# A nanobody against a bacterial arginine phosphatase

The starting design is a 112-residue nanobody set against the loops and adjoining helices of a bacterial low molecular weight protein arginine phosphatase. Every structure and binding effect described here is computed, and none is measured.

Target sequence: MKKYLFVCTGNTCRSPMAEAILKKILKSDEVRSAGLNAFPGIPTSHKTVEVLKEIEIEFEGRSQRLNDELVEWADLIICMENWQKEEAMSRFTNSNEKILTIGEWCGKKYLEIGDPVGEDIEGYRIVRDKLLDAIKLGIAQLNF

Starting nanobody: EVQLVESGGGLVQAGGSLRLSCVASGIISDNYILAWYRQPPGNERDWVATIEGDVTHYADSVKGRFTVSRDNAKNTLYLQMNSLEPEDTATYYCWDYYNRIWGQGTLVTVSS

Predicted complex (target, then binder):
């Protein structure tokens, strides 16, 4: 089973949402998330939890910082934005081959998933729907 | 560029109470995730409490004793700390997830 690590900035909104979606689709515990600039311990945003619940996904999580252990654990590291990919590659120079953007993973080269923080629940729904579509496409490209 | 300024720290006897304030120089929205962290002497910053809209969460070590709240009209985040213990001694920081900024910290010392 391939090990997936989703990465955003703070690990409270986007990357936990991506983690939850992929876990549900694959029925696999080999999915994690982290933040480049995360401060540990913050619960997943309640808006993230709510929009996941709207599509029958239950999720709880706490923020964690991207680190050597997580990078070594992962087979594939999927960032929400290109600048996050560049930053991760500069921090973990021996792991560049497994670090890509969600757009690169799903076949929409320039796709980036913007941060919904500061937006109302509708902003979170938009991000959820974008992630759902991108993840489905990324999985479809796995074998083939 | 938002700035955060914590205040209300000081020396207090075990069993006592303090209220910390974190005043933002800009608008704090209910849509923001705001948090309190604390850094005990010689240790890393530990998460204490989070508020997002009306939803609050607390670390197990402070649950039932601490209450986080906000006053958006004053752009202020509060931490009410009751039943203080020596283990609560730390510099307390507020964190604004949206603006990705820390305050300067306010020192709380709990003596036995």
């Amino acid at each position: 089973m391939k090990k997936y690590l989703f990465v955003c900035t703070g690990n409270t909104c986007r990357s936990p949402m991506a983690e939850a979606i992929l876990k549900k689709i694959l029925k696999s515990d080999e999915v994690r998330s982290a933040g480049l600039n995360a401060f540990p311990g913050i619960p997943t945003s309640h808006k993230t939890v709510e929009v996941l619940k709207e599509i029958e996904i239950e999720f709880e999580g706490r923020s964690q910082r991207l680190n050597d252990e997580l990078v070594e654990w992962a087979d594939l590291i999927i960032c929400m934005e290109n600048w996050q990919k560049e930053e991760a590659m500069s921090r973990f120079t021996n792991s560049n081959e497994k670090i890509l953007t969600i757009g690169e993973w799903c076949g929409k080269k320039y796709l980036e998933i913007g941060d919904p923080v500061g937006e109302d629940i509708e902003g979170y729904r938009i991000v959820r729907d974008k992630l759902l579509d991108a993840i489905k496409l990324g999985i479809a490209q796995l074998n083939f | 560029e938002v700035q955060l300024v914590e205040s209300g720290g000081g020396l207090v006897q075990a069993g006592g109470s303090l209220r910390l304030s974190c005043v933002a120089s800009g608008i704090i929205s209910d849509n923001y995730i705001l948090a309190w962290y604390r850094q005990p002497p010689g240790n890393e910053r530990d998460w204490v409490a989070t508020i997002e809209g009306d939803v609050t969460h607390y670390a197990d070590s402070v649950k039932g004793r601490f209450t986080v709240s906000r006053d958006n009209a004053k752009n202020t985040l509060y931490l009410q700390m009751n039943s203080l213990e020596p283990e609560d001694t730390a510099t307390y920081y507020c964190w604004d997830y949206y603006n990705r900024i820390w305050g300067q910290g306010t020192l709380v010392t709990v003596s036995s």

Residues are numbered sequentially along each chain, without an antibody numbering scheme. The binder's framework and CDR3 residues Tyr37, Trp47, Trp95 and Trp102 cover the target stretch from Phe39 to Pro43. In CDR2, Glu52 meets target Ser45, His46 and Lys47, while Asn31 in CDR1 spans target Lys47 and Gly118. CDR3 also reaches the target loops around Thr12 and Val117.

Each trial applies its swaps to the incumbent, the best design so far, and is compared with it. Swaps always refer to binder residues.

## Beside target Ile42 and Pro43

Trial 1 makes Ala35Leu in CDR1 and His57Asp in CDR2, and the variant ranks lower. Leucine reaches target Ile42, where alanine had no lasting contact, but aspartate only grazes the Pro43 ring that histidine rested on. Binder Tyr37 also loses its hydrogen bonds to the backbone of target Phe39 and Pro40, so the new packing may come at a neighbour's expense.

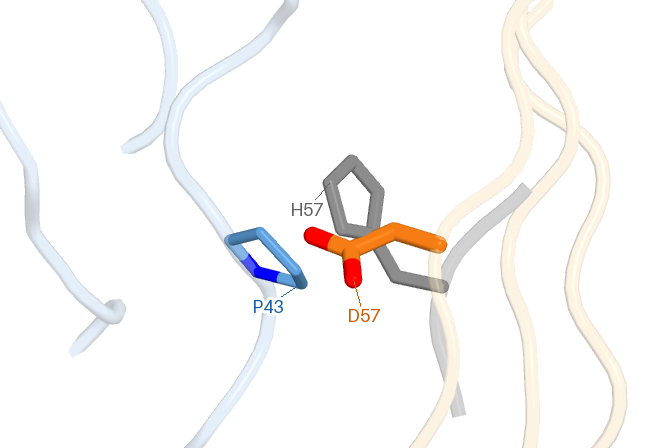
His57Asp beside target Pro43, with the old side chain gray, the new one orange and target residues blue. Throughout, dashed lines are the polar contacts of just the one model drawn; a bond that most other predictions lack is treated as absent in the text.

Trial 2 tries Ala35Glu and His57Trp, for a large predicted loss. The variant has no reliable placement on the target, so its contacts cannot be read. A charge near hydrophobic target Ile42 or a bulkier ring against Pro43 could be responsible.

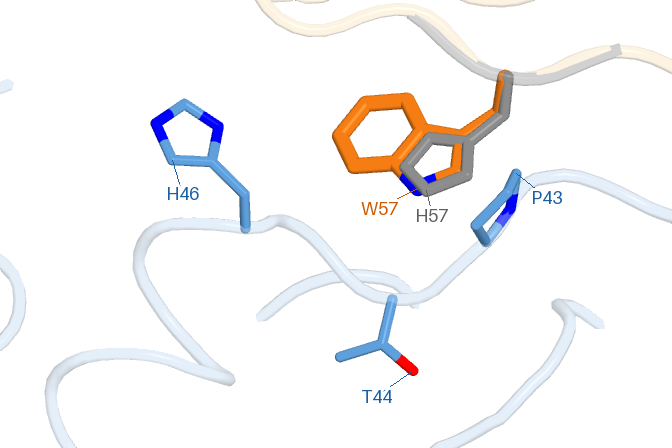
His57Trp near target Pro43, Thr44 and His46, with the variant overlaid on the earlier pose.

## The target loops around Thr12 and Gly118

In trial 3, Asn31Val and Tyr97Phe are predicted to weaken binding sharply, and the pose becomes uncertain. In the incumbent, Asn31 hydrogen-bonds to target Lys47 and the Gly118 backbone, and Tyr97 to target Thr12 and the Gly10 backbone. Neither new side chain can form hydrogen bonds, which may explain the drop.

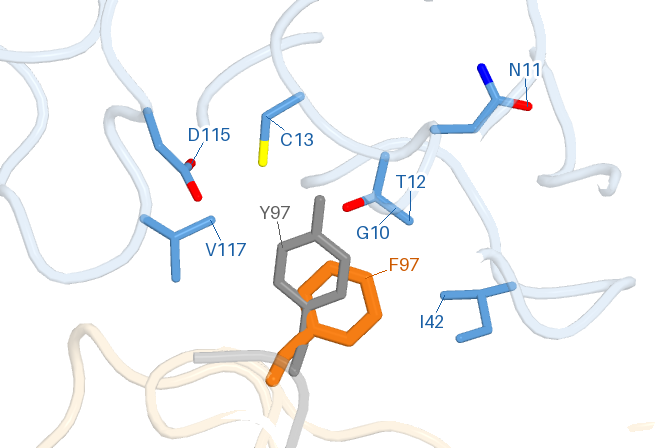
Tyr97Phe among target Gly10, Thr12, Ile42 and Val117.

With Val55Gln in CDR2 and Tyr98Trp in CDR3, trial 4 ranks far lower. Valine lay against target His46 and tyrosine against Val117 and Gly118. Both replacements are larger, but no dependable pose emerges to show whether crowding is the cause.

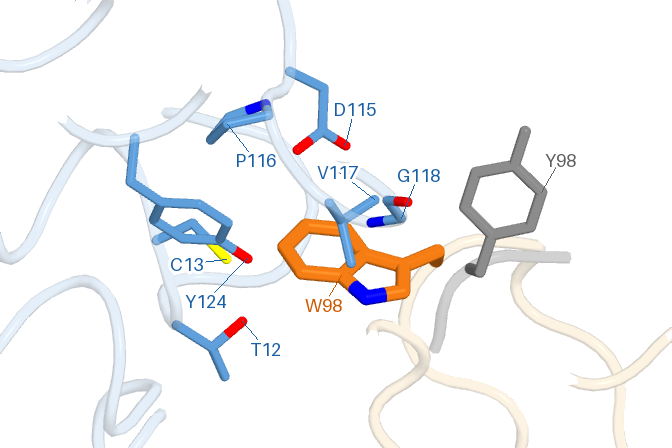
Tyr98Trp near target Asp115, Val117 and Gly118, with the variant superimposed on the earlier pose.

Trial 5 combines Thr50Ser, Tyr98Leu and Arg100Tyr, and computed binding goes up. Ser50, like threonine before it, only brushes target Ile42 and Pro43. Leu98 keeps target Val117 but leaves Gly118, where binder Asn31 gains a backbone-to-backbone hydrogen bond. Tyr100 gives up arginine's salt bridge to target Asp115, lies against Thr9, Gly10 and Asn37, and hydrogen-bonds to the Gly10 backbone. No single swap can be credited, and all three pass into the new incumbent.

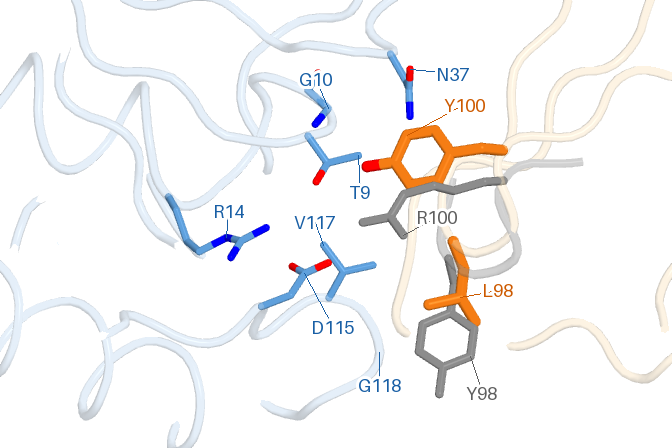
Arg100Tyr and Tyr98Leu with target Thr9, Gly10, Asn37, Asp115, Val117 and Gly118.

Trial 6, with Asn31Leu, Val55Ile and Tyr100Phe, is expected to be a weaker binder. Ile55 still meets target His46, and Phe100 keeps tyrosine's packing but not its bond to target Gly10. Leu31 holds target Lys47 through its backbone only and loses the hydrogen bond with Gly118. Similar packing with less polar pairing plausibly accounts for the decline.

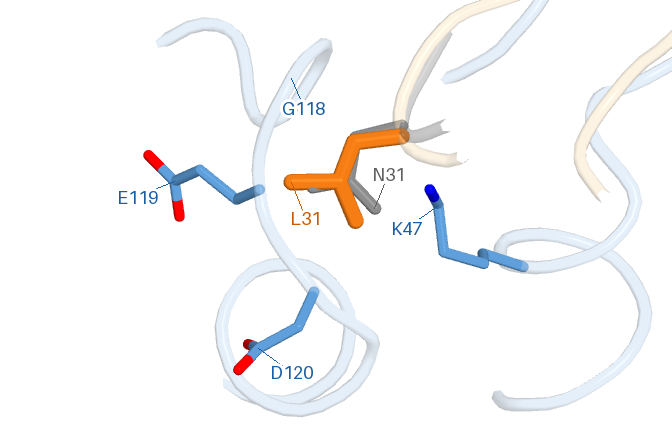
Asn31Leu beside target Lys47, Gly118, Glu119 and Asp120.

## Between target Thr12 and Ser45

Trial 7 introduces Ile33Ser in CDR1 and Glu52Asn, and computed binding falls steeply, with no trustworthy pose. Ile33 sat among target Thr12, Ile42 and Ser45, and Glu52 hydrogen-bonded to target Ser45 and the His46 backbone. The shorter replacements may not reach these partners.

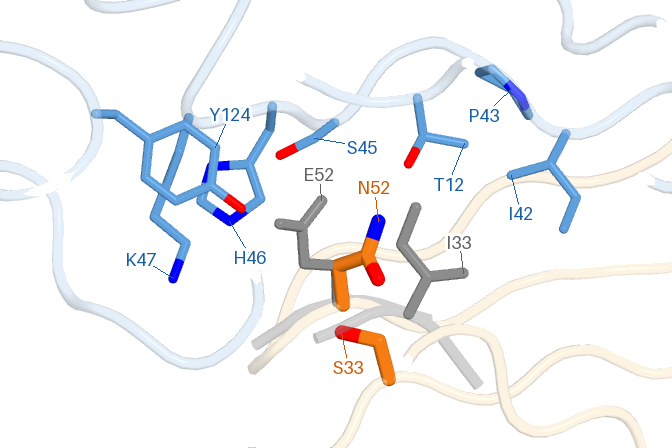
Glu52Asn and Ile33Ser near target Thr12, Ile42, Ser45, His46 and Lys47, with the variant placed on the earlier pose.

Ile33Tyr and Tyr97Ser, in trial 8, give a predicted loss. Tyr33 keeps isoleucine's contacts and adds hydrogen bonds to the target backbone from Pro43 to Ser45. Ser97, however, abandons target Gly10, Thr12 and Ile42 and merely skims Val117. Emptying that space may cost more than the new bonds repay.

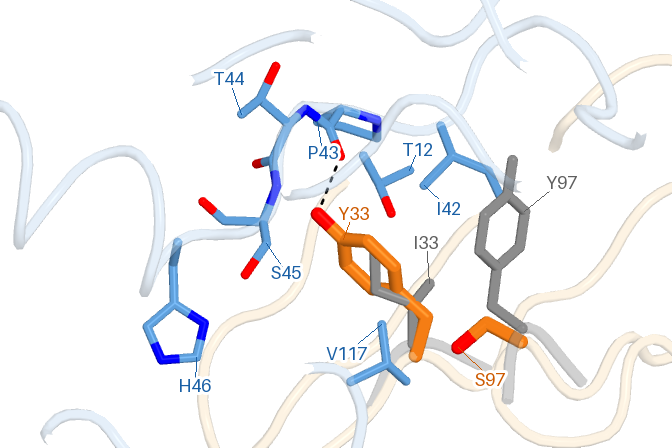
Ile33Tyr and Tyr97Ser with target Thr12, Ile42 to His46, and Val117.

Trial 9 makes Tyr97Glu and Leu98Lys, which are predicted to strengthen binding. Glu97 trades tyrosine's bond to the target Gly10 backbone for one to Thr12, and touches Val117. A carboxylate is a good acceptor for a threonine hydroxyl, and has reach that serine lacks. Lys98 rests on target Val117 as leucine did, presumably through its aliphatic stem. Binder Tyr32 and Trp95 pick up target Val117 and Ile42 respectively, though Asn31 loses its side-chain bond to target Lys47. The pair is carried forward, with the credit undivided.

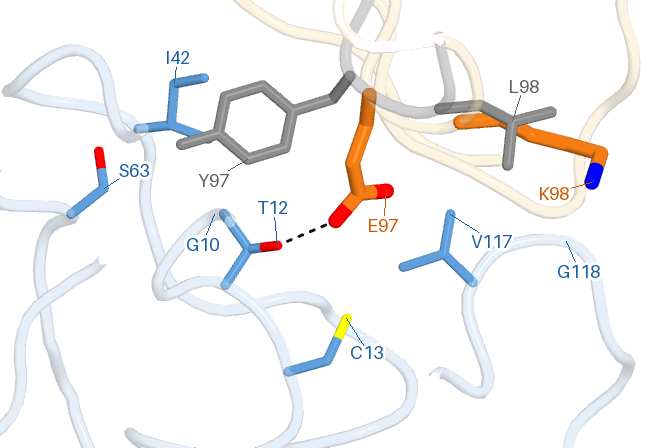
Tyr97Glu and Leu98Lys with target Gly10, Thr12, Cys13, Val117 and Gly118.

## The helix at target His46 and Lys47

In trial 10, Asn31Ile and Ile33Val make what is expected to be a much weaker binder. Ile31 retains the backbone bond to target Lys47 but loses Glu119. Val33 withdraws from target Thr12 and Ser45 and hardly reaches Ile42. Binder Glu52 also loses its bond to target Ser45, suggesting that small changes here unsettle nearby residues.

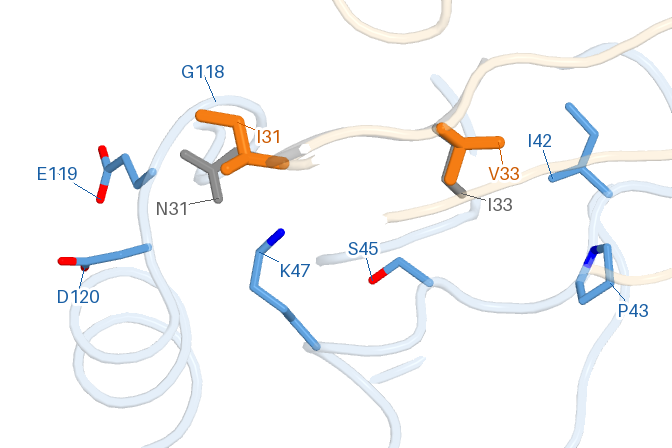
Asn31Ile and Ile33Val near target Ile42, Ser45, Lys47, Gly118 and Glu119.

Trial 11 pairs Glu52Leu with Val55Phe and ranks far lower. Both new side chains lie on target His46, but glutamate's hydrogen bonds to Ser45 and the His46 backbone disappear, along with its salt bridge to Lys47. The first turn of a helix typically exposes backbone NH groups, which a carboxylate can satisfy and leucine cannot. That is a likely contributor, although phenylalanine's bulk may also matter.

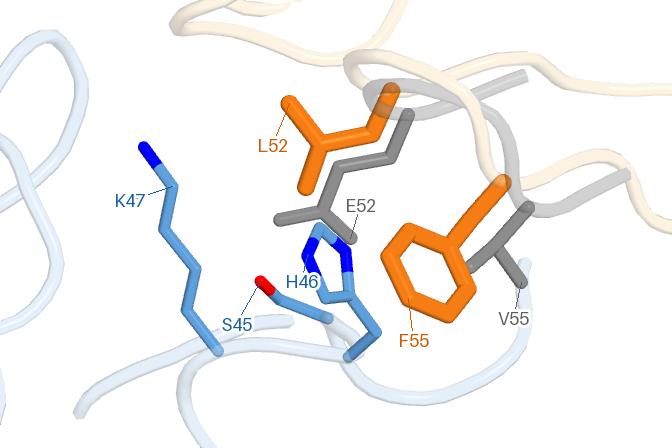
Glu52Leu and Val55Phe against target Ser45, His46 and Lys47.

## The flanks at target Gly118, Thr9 and Pro43

Trial 12 brings Asn31His, Ser50Arg and Tyr100Thr, a large predicted loss. The model finds no convincing pose. Arginine may be too big for serine's place beside target Ile42 and Pro43, histidine may not fit between target Lys47 and Gly118, and threonine may fall short of target Thr9 and Gly10.

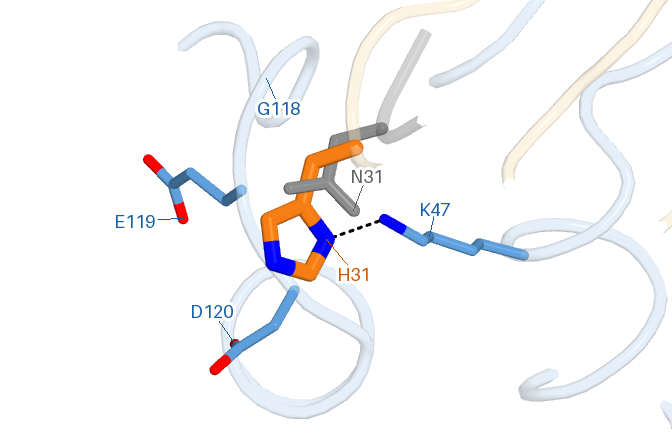
Asn31His near target Lys47, Gly118, Glu119 and Asp120.

For Tyr32Ser and Tyr100Phe in trial 13, computed binding is essentially unchanged, and the incumbent stays. Ser32 gives up tyrosine's packing on target Val117 for glancing contacts. Phe100 loses target Gly10 and its hydrogen bond, keeps Thr9, and adds Asn37 and Phe39. Either both hydroxyl-bearing rings tolerate replacement or the effects cancel, which cautions against blaming Phe100 for trial 6.

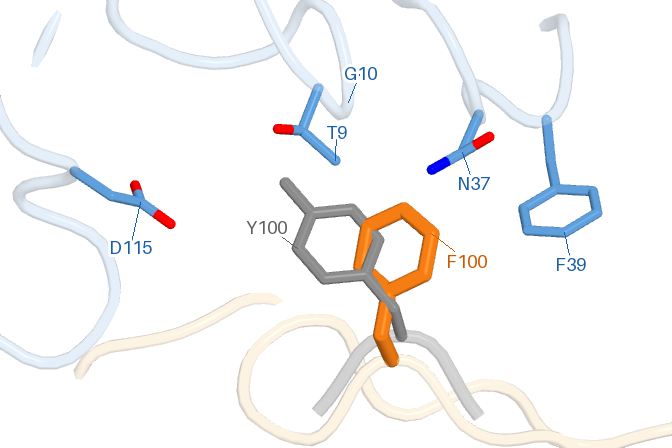
Tyr100Phe with target Thr9, Gly10, Asn37, Phe39 and Asp115.

Trial 14 makes Ser50Thr and Tyr100Arg, a predicted gain that becomes the incumbent. Thr50, with its extra methyl, now settles on target Pro43. Arg100 keeps target Thr9 and hydrogen-bonds to the Asn37 backbone in place of Gly10, without the earlier salt bridge to Asp115. Binder Ile33 loses target Thr12 and Ile42, so the contacts explain the gain only partly. Both swaps restore starting residues, which suggests that trial 5 owed its gain to position 98, or that these preferences depend on the neighbours.

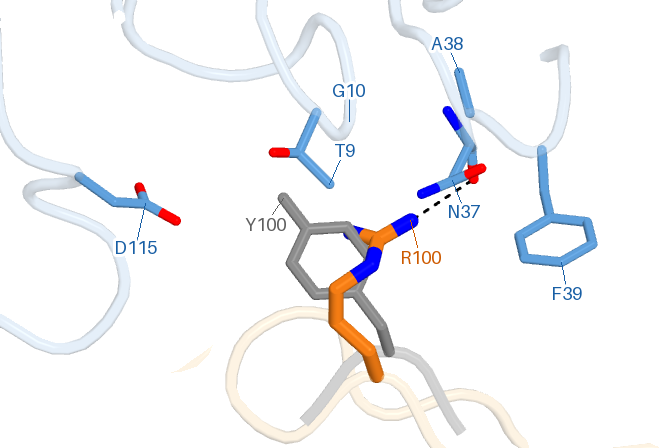
Tyr100Arg with target Thr9, Gly10, Asn37, Phe39 and Asp115.

## The target surface from Pro43 to Lys47

Asn31Tyr and Glu52Asn, in trial 15, send computed binding far down and leave the pose unresolved. Both positions held target Lys47 in the incumbent, through a backbone hydrogen bond and a salt bridge respectively. Enlarging one and removing the other's charge may disrupt that shared hold.

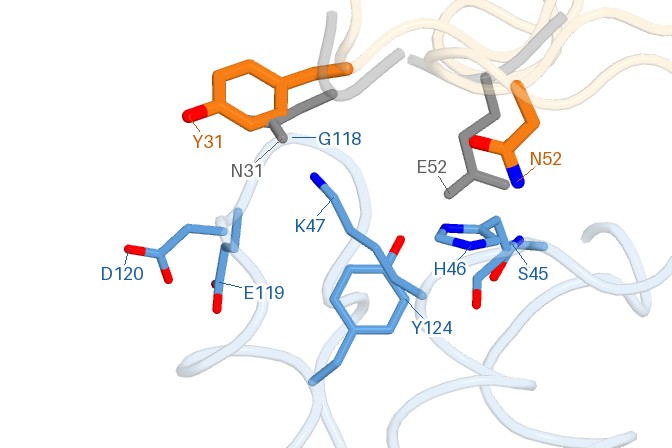
Glu52Asn and Asn31Tyr near target Ser45, His46, Lys47 and Gly118 to Asp120.

Trial 16 combines Tyr32Pro, Thr50Asn and Val55Leu, and is predicted to weaken binding greatly. Pro32 loses target Gly118, Asn50 shifts from target Pro43 to Ile42, and Leu55 stays on target His46. New hydrogen bonds form elsewhere, but those from binder Asn31 to target Lys47 and from binder Tyr37 to target Pro40 break. Proline's rigid backbone may distort CDR1, though its effect is not isolated.

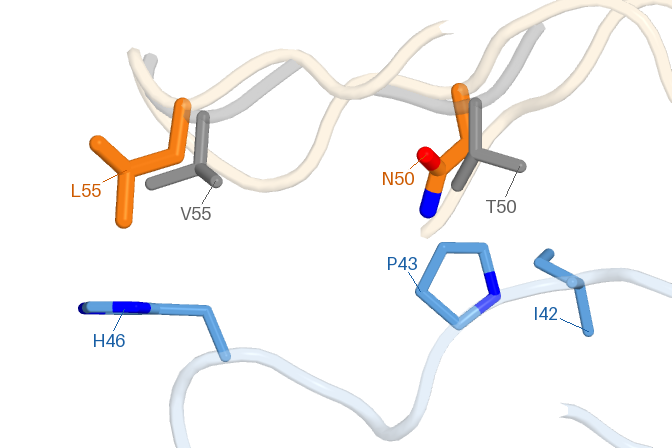
Thr50Asn and Val55Leu beside target Ile42, Pro43 and His46.

## The resulting interface

The best design is the one from trial 14. It ranks far higher than the start and has a confidently predicted interface, yet differs only by Tyr97Glu and Tyr98Lys.

Final nanobody: EVQLVESGGGLVQAGGSLRLSCVASGIISDNYILAWYRQPPGNERDWVATIEGDVTHYADSVKGRFTVSRDNAKNTLYLQMNSLEPEDTATYYCWDEKNRIWGQGTLVTVSS

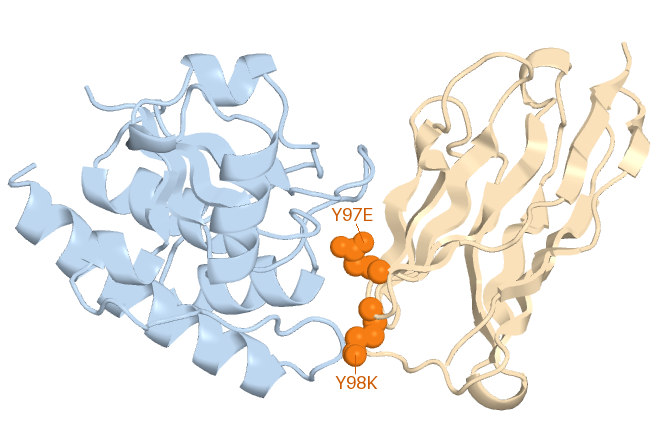
The whole final complex, with the target pale blue, the binder pale orange and side chains that differ from the start as orange spheres.

Because swaps always came in groups, each position's preference is an inference. The predictions favor an aromatic surface over target Phe39 to Pro43, supplied by binder Tyr37, Trp47, Trp95 and Trp102, although these were never varied. At the target helix, they favor an acidic side chain at binder position 52 to engage Ser45, His46 and Lys47, with asparagine at 31 and isoleucine at 33. Every variant that changed one of these three ranks lower.

In the binder's CDR3, the predictions favor Glu97, a polar partner long enough to reach target Thr12, together with a non-aromatic residue such as Lys98 on target Val117. Binder position 100 accepts long or aromatic side chains against target Thr9, with arginine preferred in the company of Thr50.

Around target Ile42, Pro43 and His46, the predictions favor keeping the binder's modestly sized Ala35, Thr50, Val55 and His57. They argue against adding bulk there, against proline at binder position 32, and against trading polar partners at 31 and 52 for hydrophobic packing.